Side-chain replacements in a minibinder against a Rhizobium DUF6894 protein

The target was a DUF6894 domain-containing protein from Rhizobium.

Target sequence: MLYYFNLCSDDWIDIDQQGVDLPTLEDARREADRAAREMVAELVLENRRIDGLRFEIADQDGNRLETVRFRDVIRFE

Starting binder sequence: SRTYLRWIPVPFDPRRAEALAAEVRAMVAATPLGRYISTVGGAYGEDEDFVVFRYYVVGDSDEELRAVKREFKRKVRELARAQ

Co-folded model of the target and the binder:
Amino acid sequence: MLYYFNLCSDDWIDIDQQGVDLPTLEDARREADRAAREMVAELVLENRRIDGLRFEIADQDGNRLETVRFRDVIRFE
Amino acid sequence: SRTYLRWIPVPFDPRRAEALAAEVRAMVAATPLGRYISTVGGAYGEDEDFVVFRYYVVGDSDEELRAVKREFKRKVRELARAQ
Repeated sequence: MLYYFNLCSDDWIDIDQQGVDLPTLEDARREADRAAREMVAELVLENRRIDGLRFEIADQDGNRLETVRFRDVIRFE
Repeated sequence: SRTYLRWIPVPFDPRRAEALAAEVRAMVAATPLGRYISTVGGAYGEDEDFVVFRYYVVGDSDEELRAVKREFKRKVRELARAQ
């Protein structure tokens, strides 16, 4: 199934116009989690805020299926 | 082979983001990265001093994908600094 990964902030949104073919929503969530952790690492190195950043996973009809917040992909313990 | 979607934030003037995006696409087309990276898009906020590029990577293994991502990021940052 095609899953669309929109990158959202408070000020802008990057709409995924291509999508990724993945077997399940769980796979899509896992991909968004990996991408978010990678991007958080980059942003931390640049001393940038990550609050407000999230992926909104959608289907081909634009229905929002899942939200993956960048602040939730970080382990503190 | 599988397709992966990734983003890279790059310190750069958002008002010049399209010029950098064009250079990134040209670099991908001119190097071996073009076998792995199919689409480079971008997003930016006017009040920030960095841009975000979206790219799709096709590869056969996690190790291959990591190598491609590392080299792509290195070249993108090199292009941004050269501006």

All structures and outcomes were computed rather than measured, so read each effect on binding as a prediction.

Trial 1 introduced A43E into the starting binder, which was then predicted to bind the target as before. On the binder's second strand, A43 had rested against target W12 and D14. Glutamate kept those contacts but brought its negative charge near that of D14, and binder D49 lost its salt bridge to target R48. The starting design remained the running best.

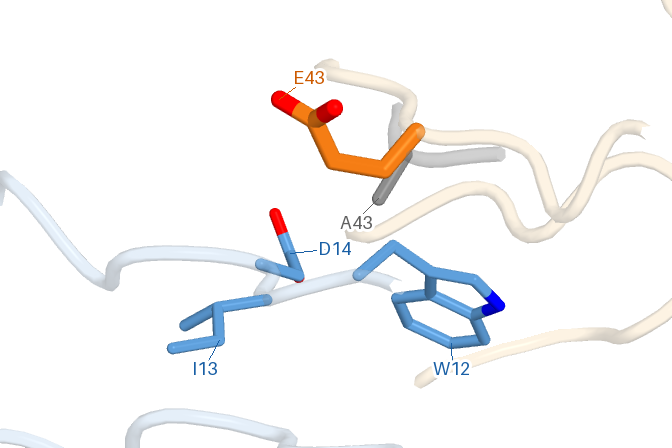
A43E beside target W12, I13 and D14, with the old side chain gray, the new one orange and target residues blue. In every panel, a dashed line is a polar contact in that particular model; the description keeps to bonds found in a majority of the models.

In trial 2, K69V was examined. Predicted binding was unaffected. K69, on the binder's third helix, had formed a salt bridge with target E38, which the short, uncharged valine only grazed. That bridge appeared dispensable, perhaps because binder R6 also paired with E38. The replacement was not kept.

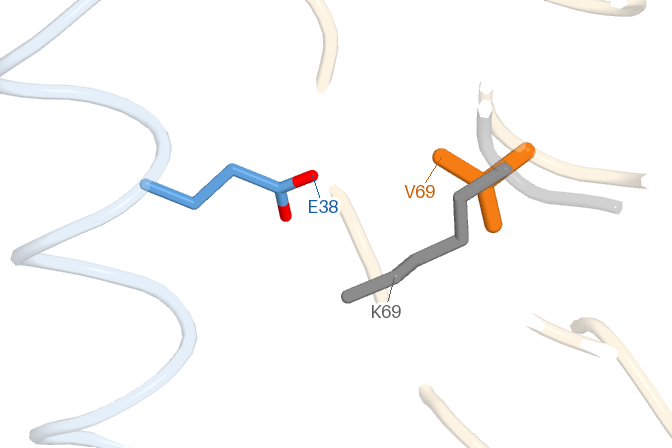
K69V with target E38.

Trial 3 made R77H, with modelled binding probably indistinguishable from the running best. Farther along the same helix, arginine had paired with target E42, whereas histidine found no lasting partner. Binder K73 also reached E42 and may have covered the loss. R77 stayed.

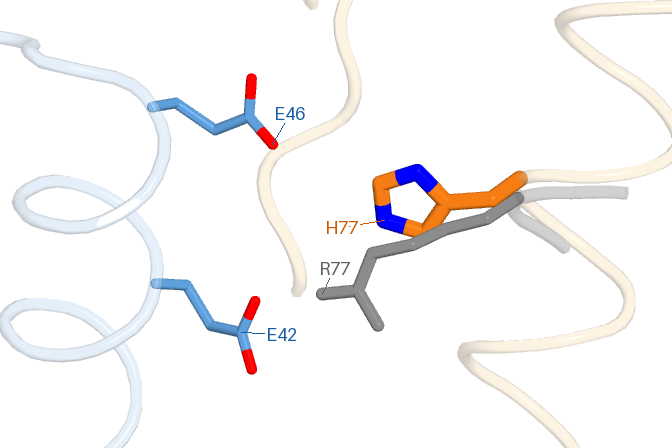
R77H with target E42 and E46.

Trial 4 introduced S38N, and the binder was expected to bind as readily as before. Serine and asparagine, both small and polar, each only brushed target Q18 from the second strand, so there seemed little to gain or lose. Serine was retained.

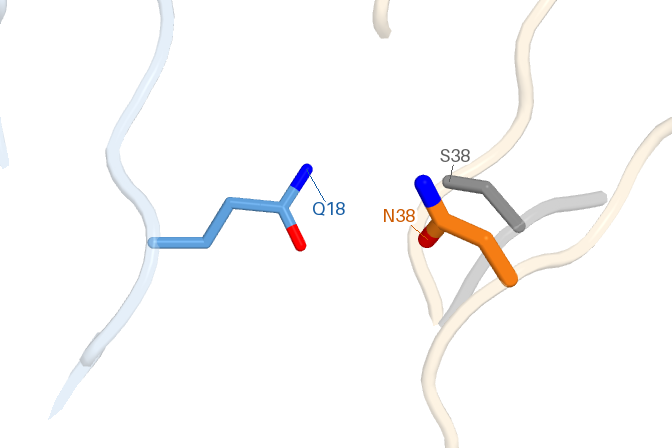
S38N with target Q18.

In trial 5, R77Q was examined. It left computed binding about the same. Like histidine, glutamine gave up the salt bridge to target E42 and made no stable contact in its place. Together, these replacements suggested that binder position 77 did not need its charge. The running best was unchanged.

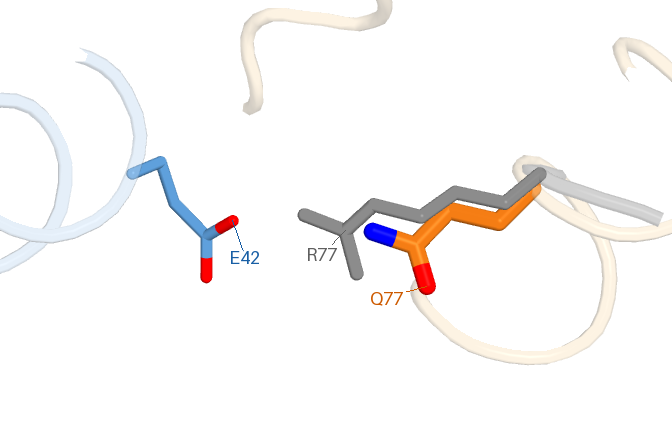
R77Q with target E42.

Trial 6 combined R6K, E48D and F50V, with predicted affinity close to the running best. On the first strand, R6 had bridged to target E31 and E38 and lain against A35; lysine kept only the E38 bridge and approached the target's positive R34. In a binder loop, D48 no longer sat near the like charge of target D11 and just reached W12. On the third strand, V50 kept phenylalanine's contact with target R48 but not with L43. Gains and losses may have cancelled, and the set was not carried forward.

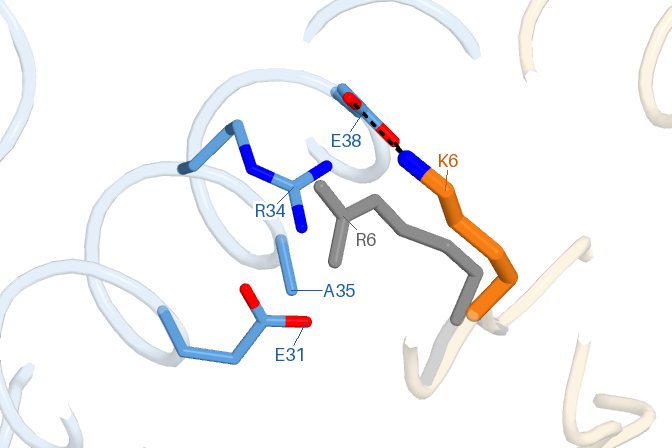
R6K with target E31, R34, A35 and E38.

Trial 7 introduced A43P, and modelled binding stayed about where it was. Proline lost alanine's contacts with target W12 and D14, but the neighboring binder residue Y44 settled against both, which may have compensated. A43 was retained.

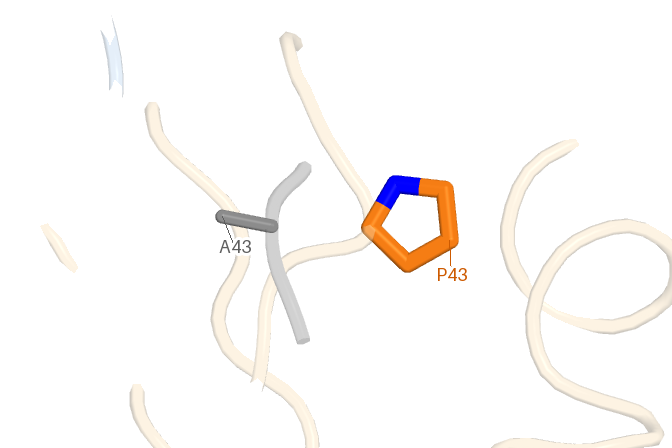
A43P, with the old binder laid onto the new pose.

In trial 8, K73E was examined. Predicted binding was essentially unaffected. On the third helix, lysine had formed salt bridges with target E38 and E42; glutamate removed them and placed a negative charge near E42. Tolerance of even a charge reversal suggested that these bridges contributed little, as is common where water competes for charged groups. K73 stayed.

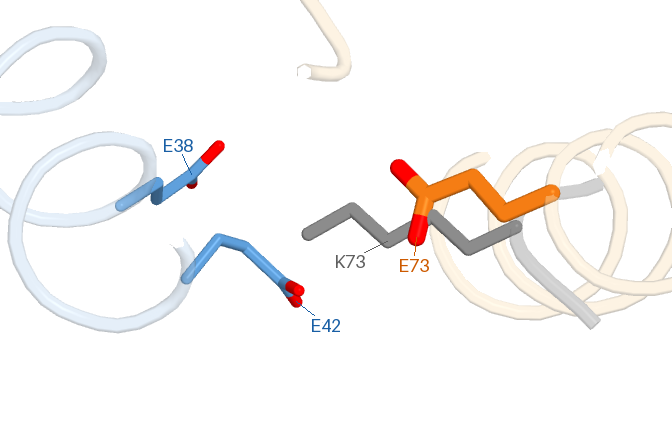
K73E with target E38 and E42.

Trial 9 combined P9E, S38D and S61D, with computed binding probably no different from the running best. On the first strand, P9 had nestled against target M39, E42 and L43, while glutamate turned to target R48 and formed a salt bridge. Binder D38 gained a hydrogen bond to target Q18, and loop position 61 had no persistent contact either way. The polar gains may have offset the lost packing. None was kept.

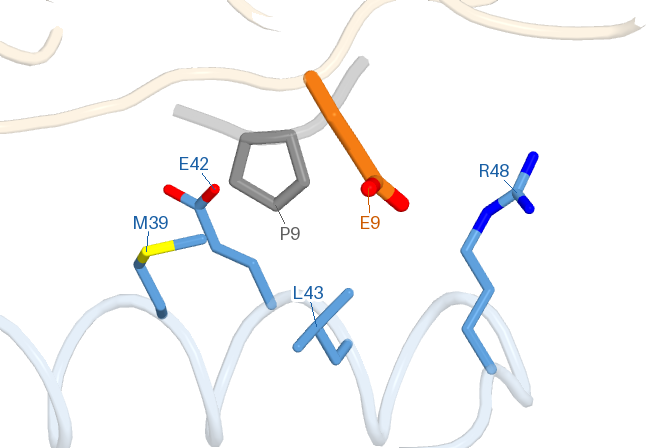
P9E with target M39, E42, L43 and R48.

Trial 10 introduced Q83N, and the binder was predicted to bind as before. Neither amide engaged the target consistently from the binder's C-terminus, so shortening the side chain presumably mattered little. The starting design was still the running best.

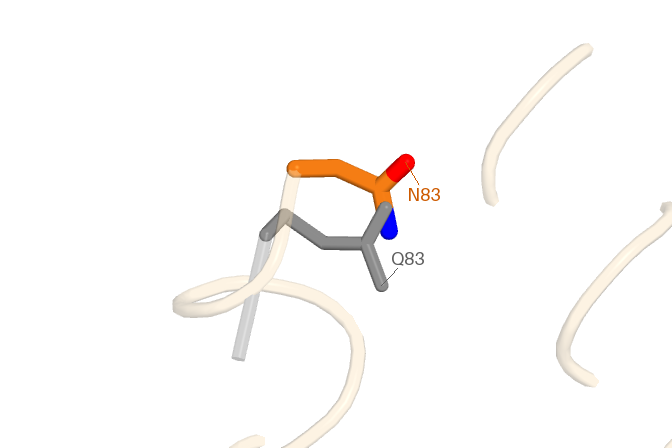
Close-up of Q83N.

In trial 11, G42I was examined. It enhanced predicted binding. Glycine and isoleucine each made only glancing contact with target D14. Elsewhere, binder R54 settled against D14 and binder R77 bridged to target E46, while binder R6 left target A35. The R54 and R77 contacts had also appeared in neutral trials, making them a weak explanation. More plausibly, a beta-branched residue steadied the second strand better than flexible glycine. This variant became the running best.

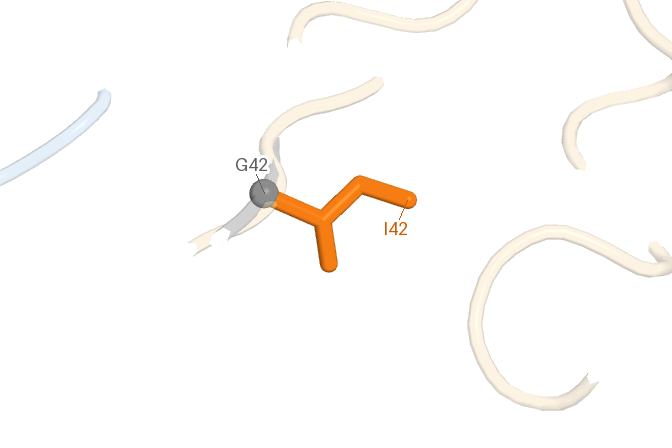
Close-up of G42I.

Trial 12 made I42V, with expected affinity about level with the running best. Valine lacked even isoleucine's faint contact with target D14. Both residues are beta-branched, so the result fitted the idea that this position served the binder's own strand. I42 stayed in place.

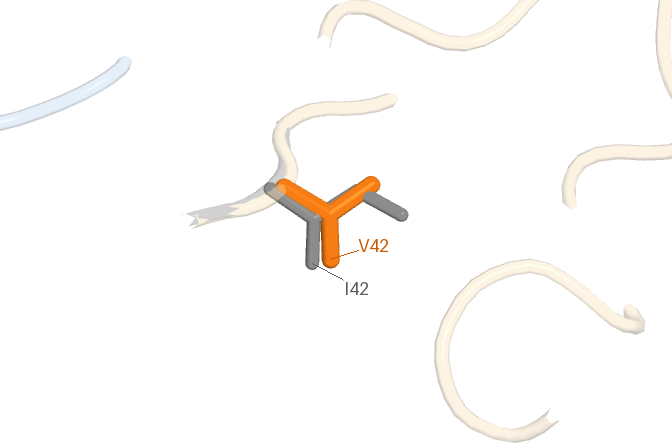
Close-up of I42V.

Trial 13 introduced F50D, and the binder was predicted to bind less readily. Phenylalanine had lain against target L43 and R48. Aspartate exchanged that packing for a salt bridge to R48, while binder L5 and P9 lost contact with target V20 and M39, respectively. Since valine had been tolerated within trial 6, the position seemed to prefer a nonpolar side chain to a complementary charge. F50 was retained.

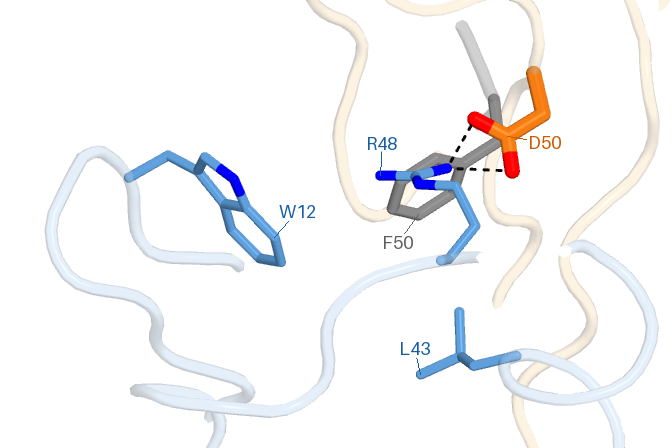
F50D with target W12, L43 and R48.

In trial 14, Y44L was examined. It diminished computed binding. Either residue only skimmed target W12 from this binder loop, but with leucine, binder V52 lost its packing against W12 and binder R54 its packing against target D14. The aromatic side chain may have helped hold nearby residues in position. Y44 stayed.

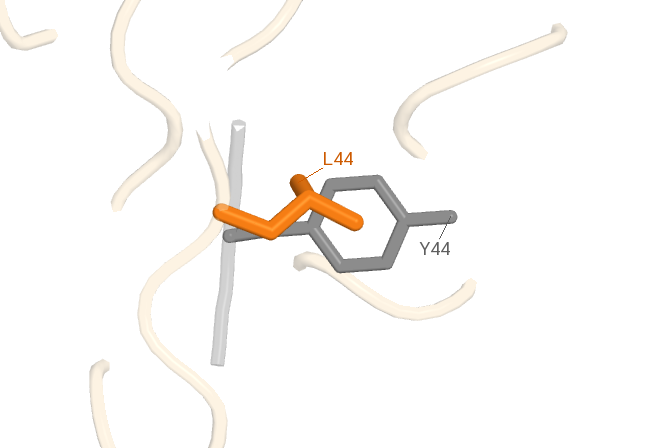
Close-up of Y44L.

Trial 15 made I8L, with modelled binding probably tighter than the running best. On the first strand, isoleucine had made no consistent target contact, whereas leucine just reached target E42. Binder K73 also came to lie against E42, and binder D49 took over from F50 in packing against target R48. Leucine branches farther from the backbone, which may have fitted the target helix better. I8L was carried forward.

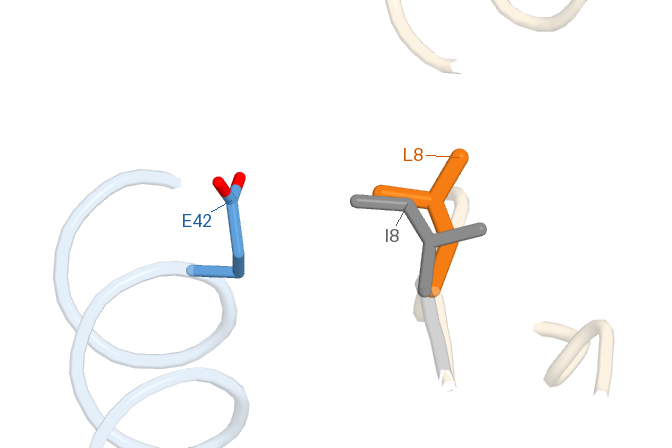
I8L with target E42.

Trial 16 introduced L5V, T39G and I42V, and the binder was expected to bind more readily. On the first strand, V5 kept leucine's hydrophobic contacts with target F5 and V20. On the second, G39 and V42 gave up marginal contacts with target Q18 and D14. Binder W7 gained a hydrogen bond to target D14, and binder F50 packed against target W12 and R48, although binder D49 and V52 each lost some packing. Smaller side chains may have let the sheet seat better, but no single replacement could be credited, and I42V alone had been neutral. All three entered the running best.

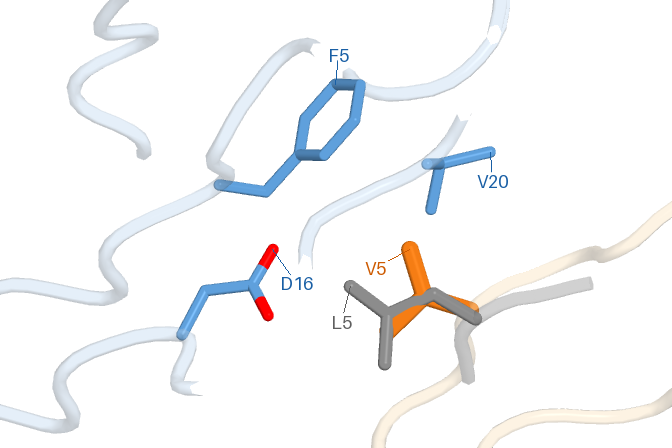
L5V with target F5, D16 and V20.

In trial 17, Y4I was examined. Predicted binding was enhanced. Tyrosine and isoleucine each only grazed target E31. Binder R6 and L8 gained packing against target E38 and E42, respectively, and R6 was no longer near the like charge of target R34. Against that, binder R2 lost a salt bridge to target E31, and binder K73 its packing on target E42. Isoleucine may have acted indirectly, adjusting how the first strand met the target helix. Y4I was kept.

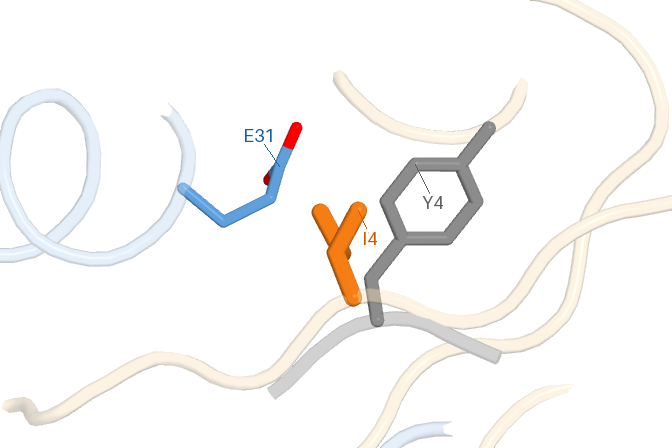
Y4I with target E31.

Trial 18 combined S38N, G45I and Y56V, with computed binding far looser than the running best. On the third strand, Y56 had hydrogen-bonded to target D16 and packed against D16 and Q18; valine scarcely reached target Q18 and V20. Binder N38 exchanged serine's hydrogen bond to target Q18 for one involving the backbone. In the loop, I45 pressed against target W12, which glycine had only brushed, while binder A43 lost that contact and binder W7 lost its hydrogen bond to target D14. S38N had been neutral in the starting design, so the missing tyrosine or the bulkier loop seemed likelier causes, though they could not be separated. The set was discarded.

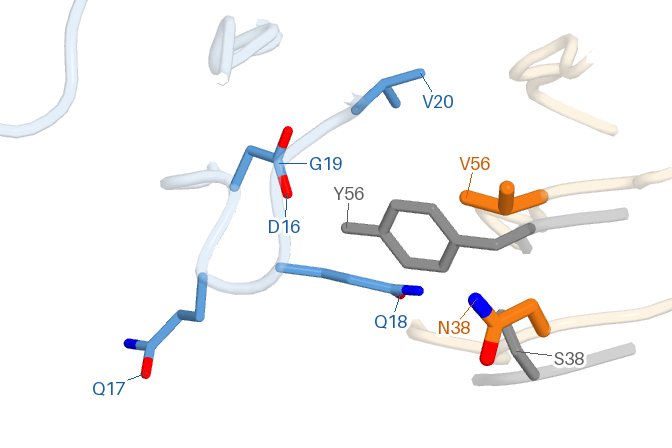
Y56V and S38N with target D16, Q17, Q18, G19 and V20.

Trial 19 introduced R6K alone, and the binder was predicted to bind less readily. Arginine's broad guanidinium group had allowed bridges to target E31 and E38 while the side chain lay against A35. Lysine held only E38. A similar loss had been tolerated in trial 6, where the accompanying replacements or the different background may have masked it. R6 was retained.

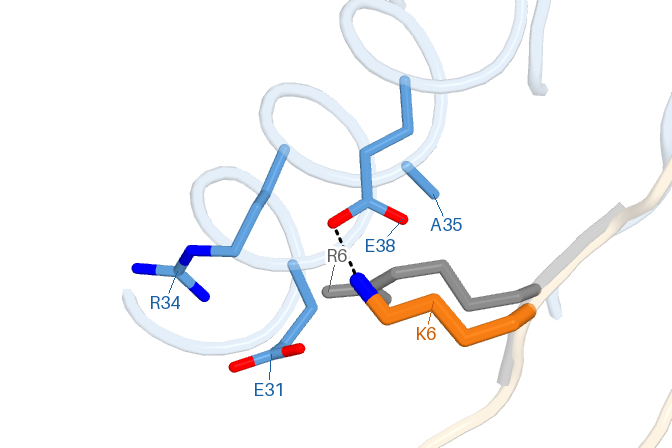
R6K with target E31, R34, A35 and E38.

The overall best was the variant from trial 17, which carried Y4I, L5V, I8L, T39G and G42V relative to the start. It ranked far above the starting design in predicted binding, and its interface was modelled with confidence.

Final binder sequence: SRTIVRWLPVPFDPRRAEALAAEVRAMVAATPLGRYISGVGVAYGEDEDFVVFRYYVVGDSDEELRAVKREFKRKVRELARAQ

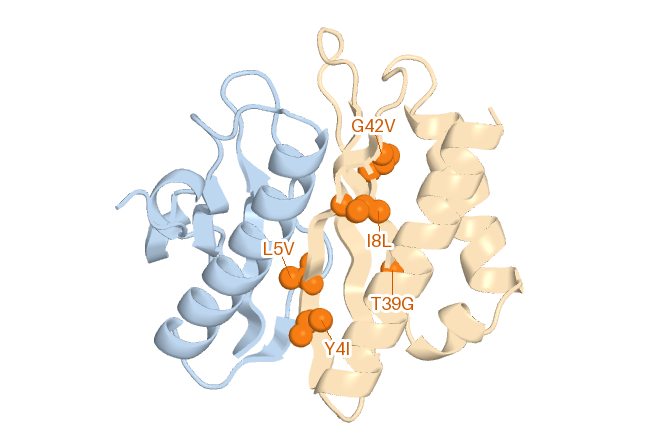
The whole final complex, with the target pale blue, the binder pale orange and side chains that differ from the start as orange spheres.

Against this target, the predictions favored a binder sheet with a hydrophobic center and polar edges. Binder W7 lay against target F5, L7, A35, M39 and F55 and hydrogen-bonded to D14. Around it, binder V5 met target F5 and V20, binder V52 met target W12 and M39, and binder R54 paired with target D14 and the backbone of I15. W7, V52 and R54 were never replaced, so their importance was inferred from contacts alone.

Among the binder positions tested, the predictions favored arginine at 6 to span target E31 and E38, leucine at 8 beside target E42, a nonpolar residue at 50 and tyrosine at 44. Tyrosine at 56 facing target D16, glycine at 45, and the smaller residues at 5 and 39 were supported only by combined replacements. Beta-branched residues were preferred at strand positions 4 and 42 despite little direct contact, while the salt bridges from binder K69, K73 and R77 appeared individually dispensable. The changes to avoid, by these predictions, were aspartate at 50, leucine at 44, lysine alone at 6, a return to glycine at 42, and the combination of S38N, G45I and Y56V.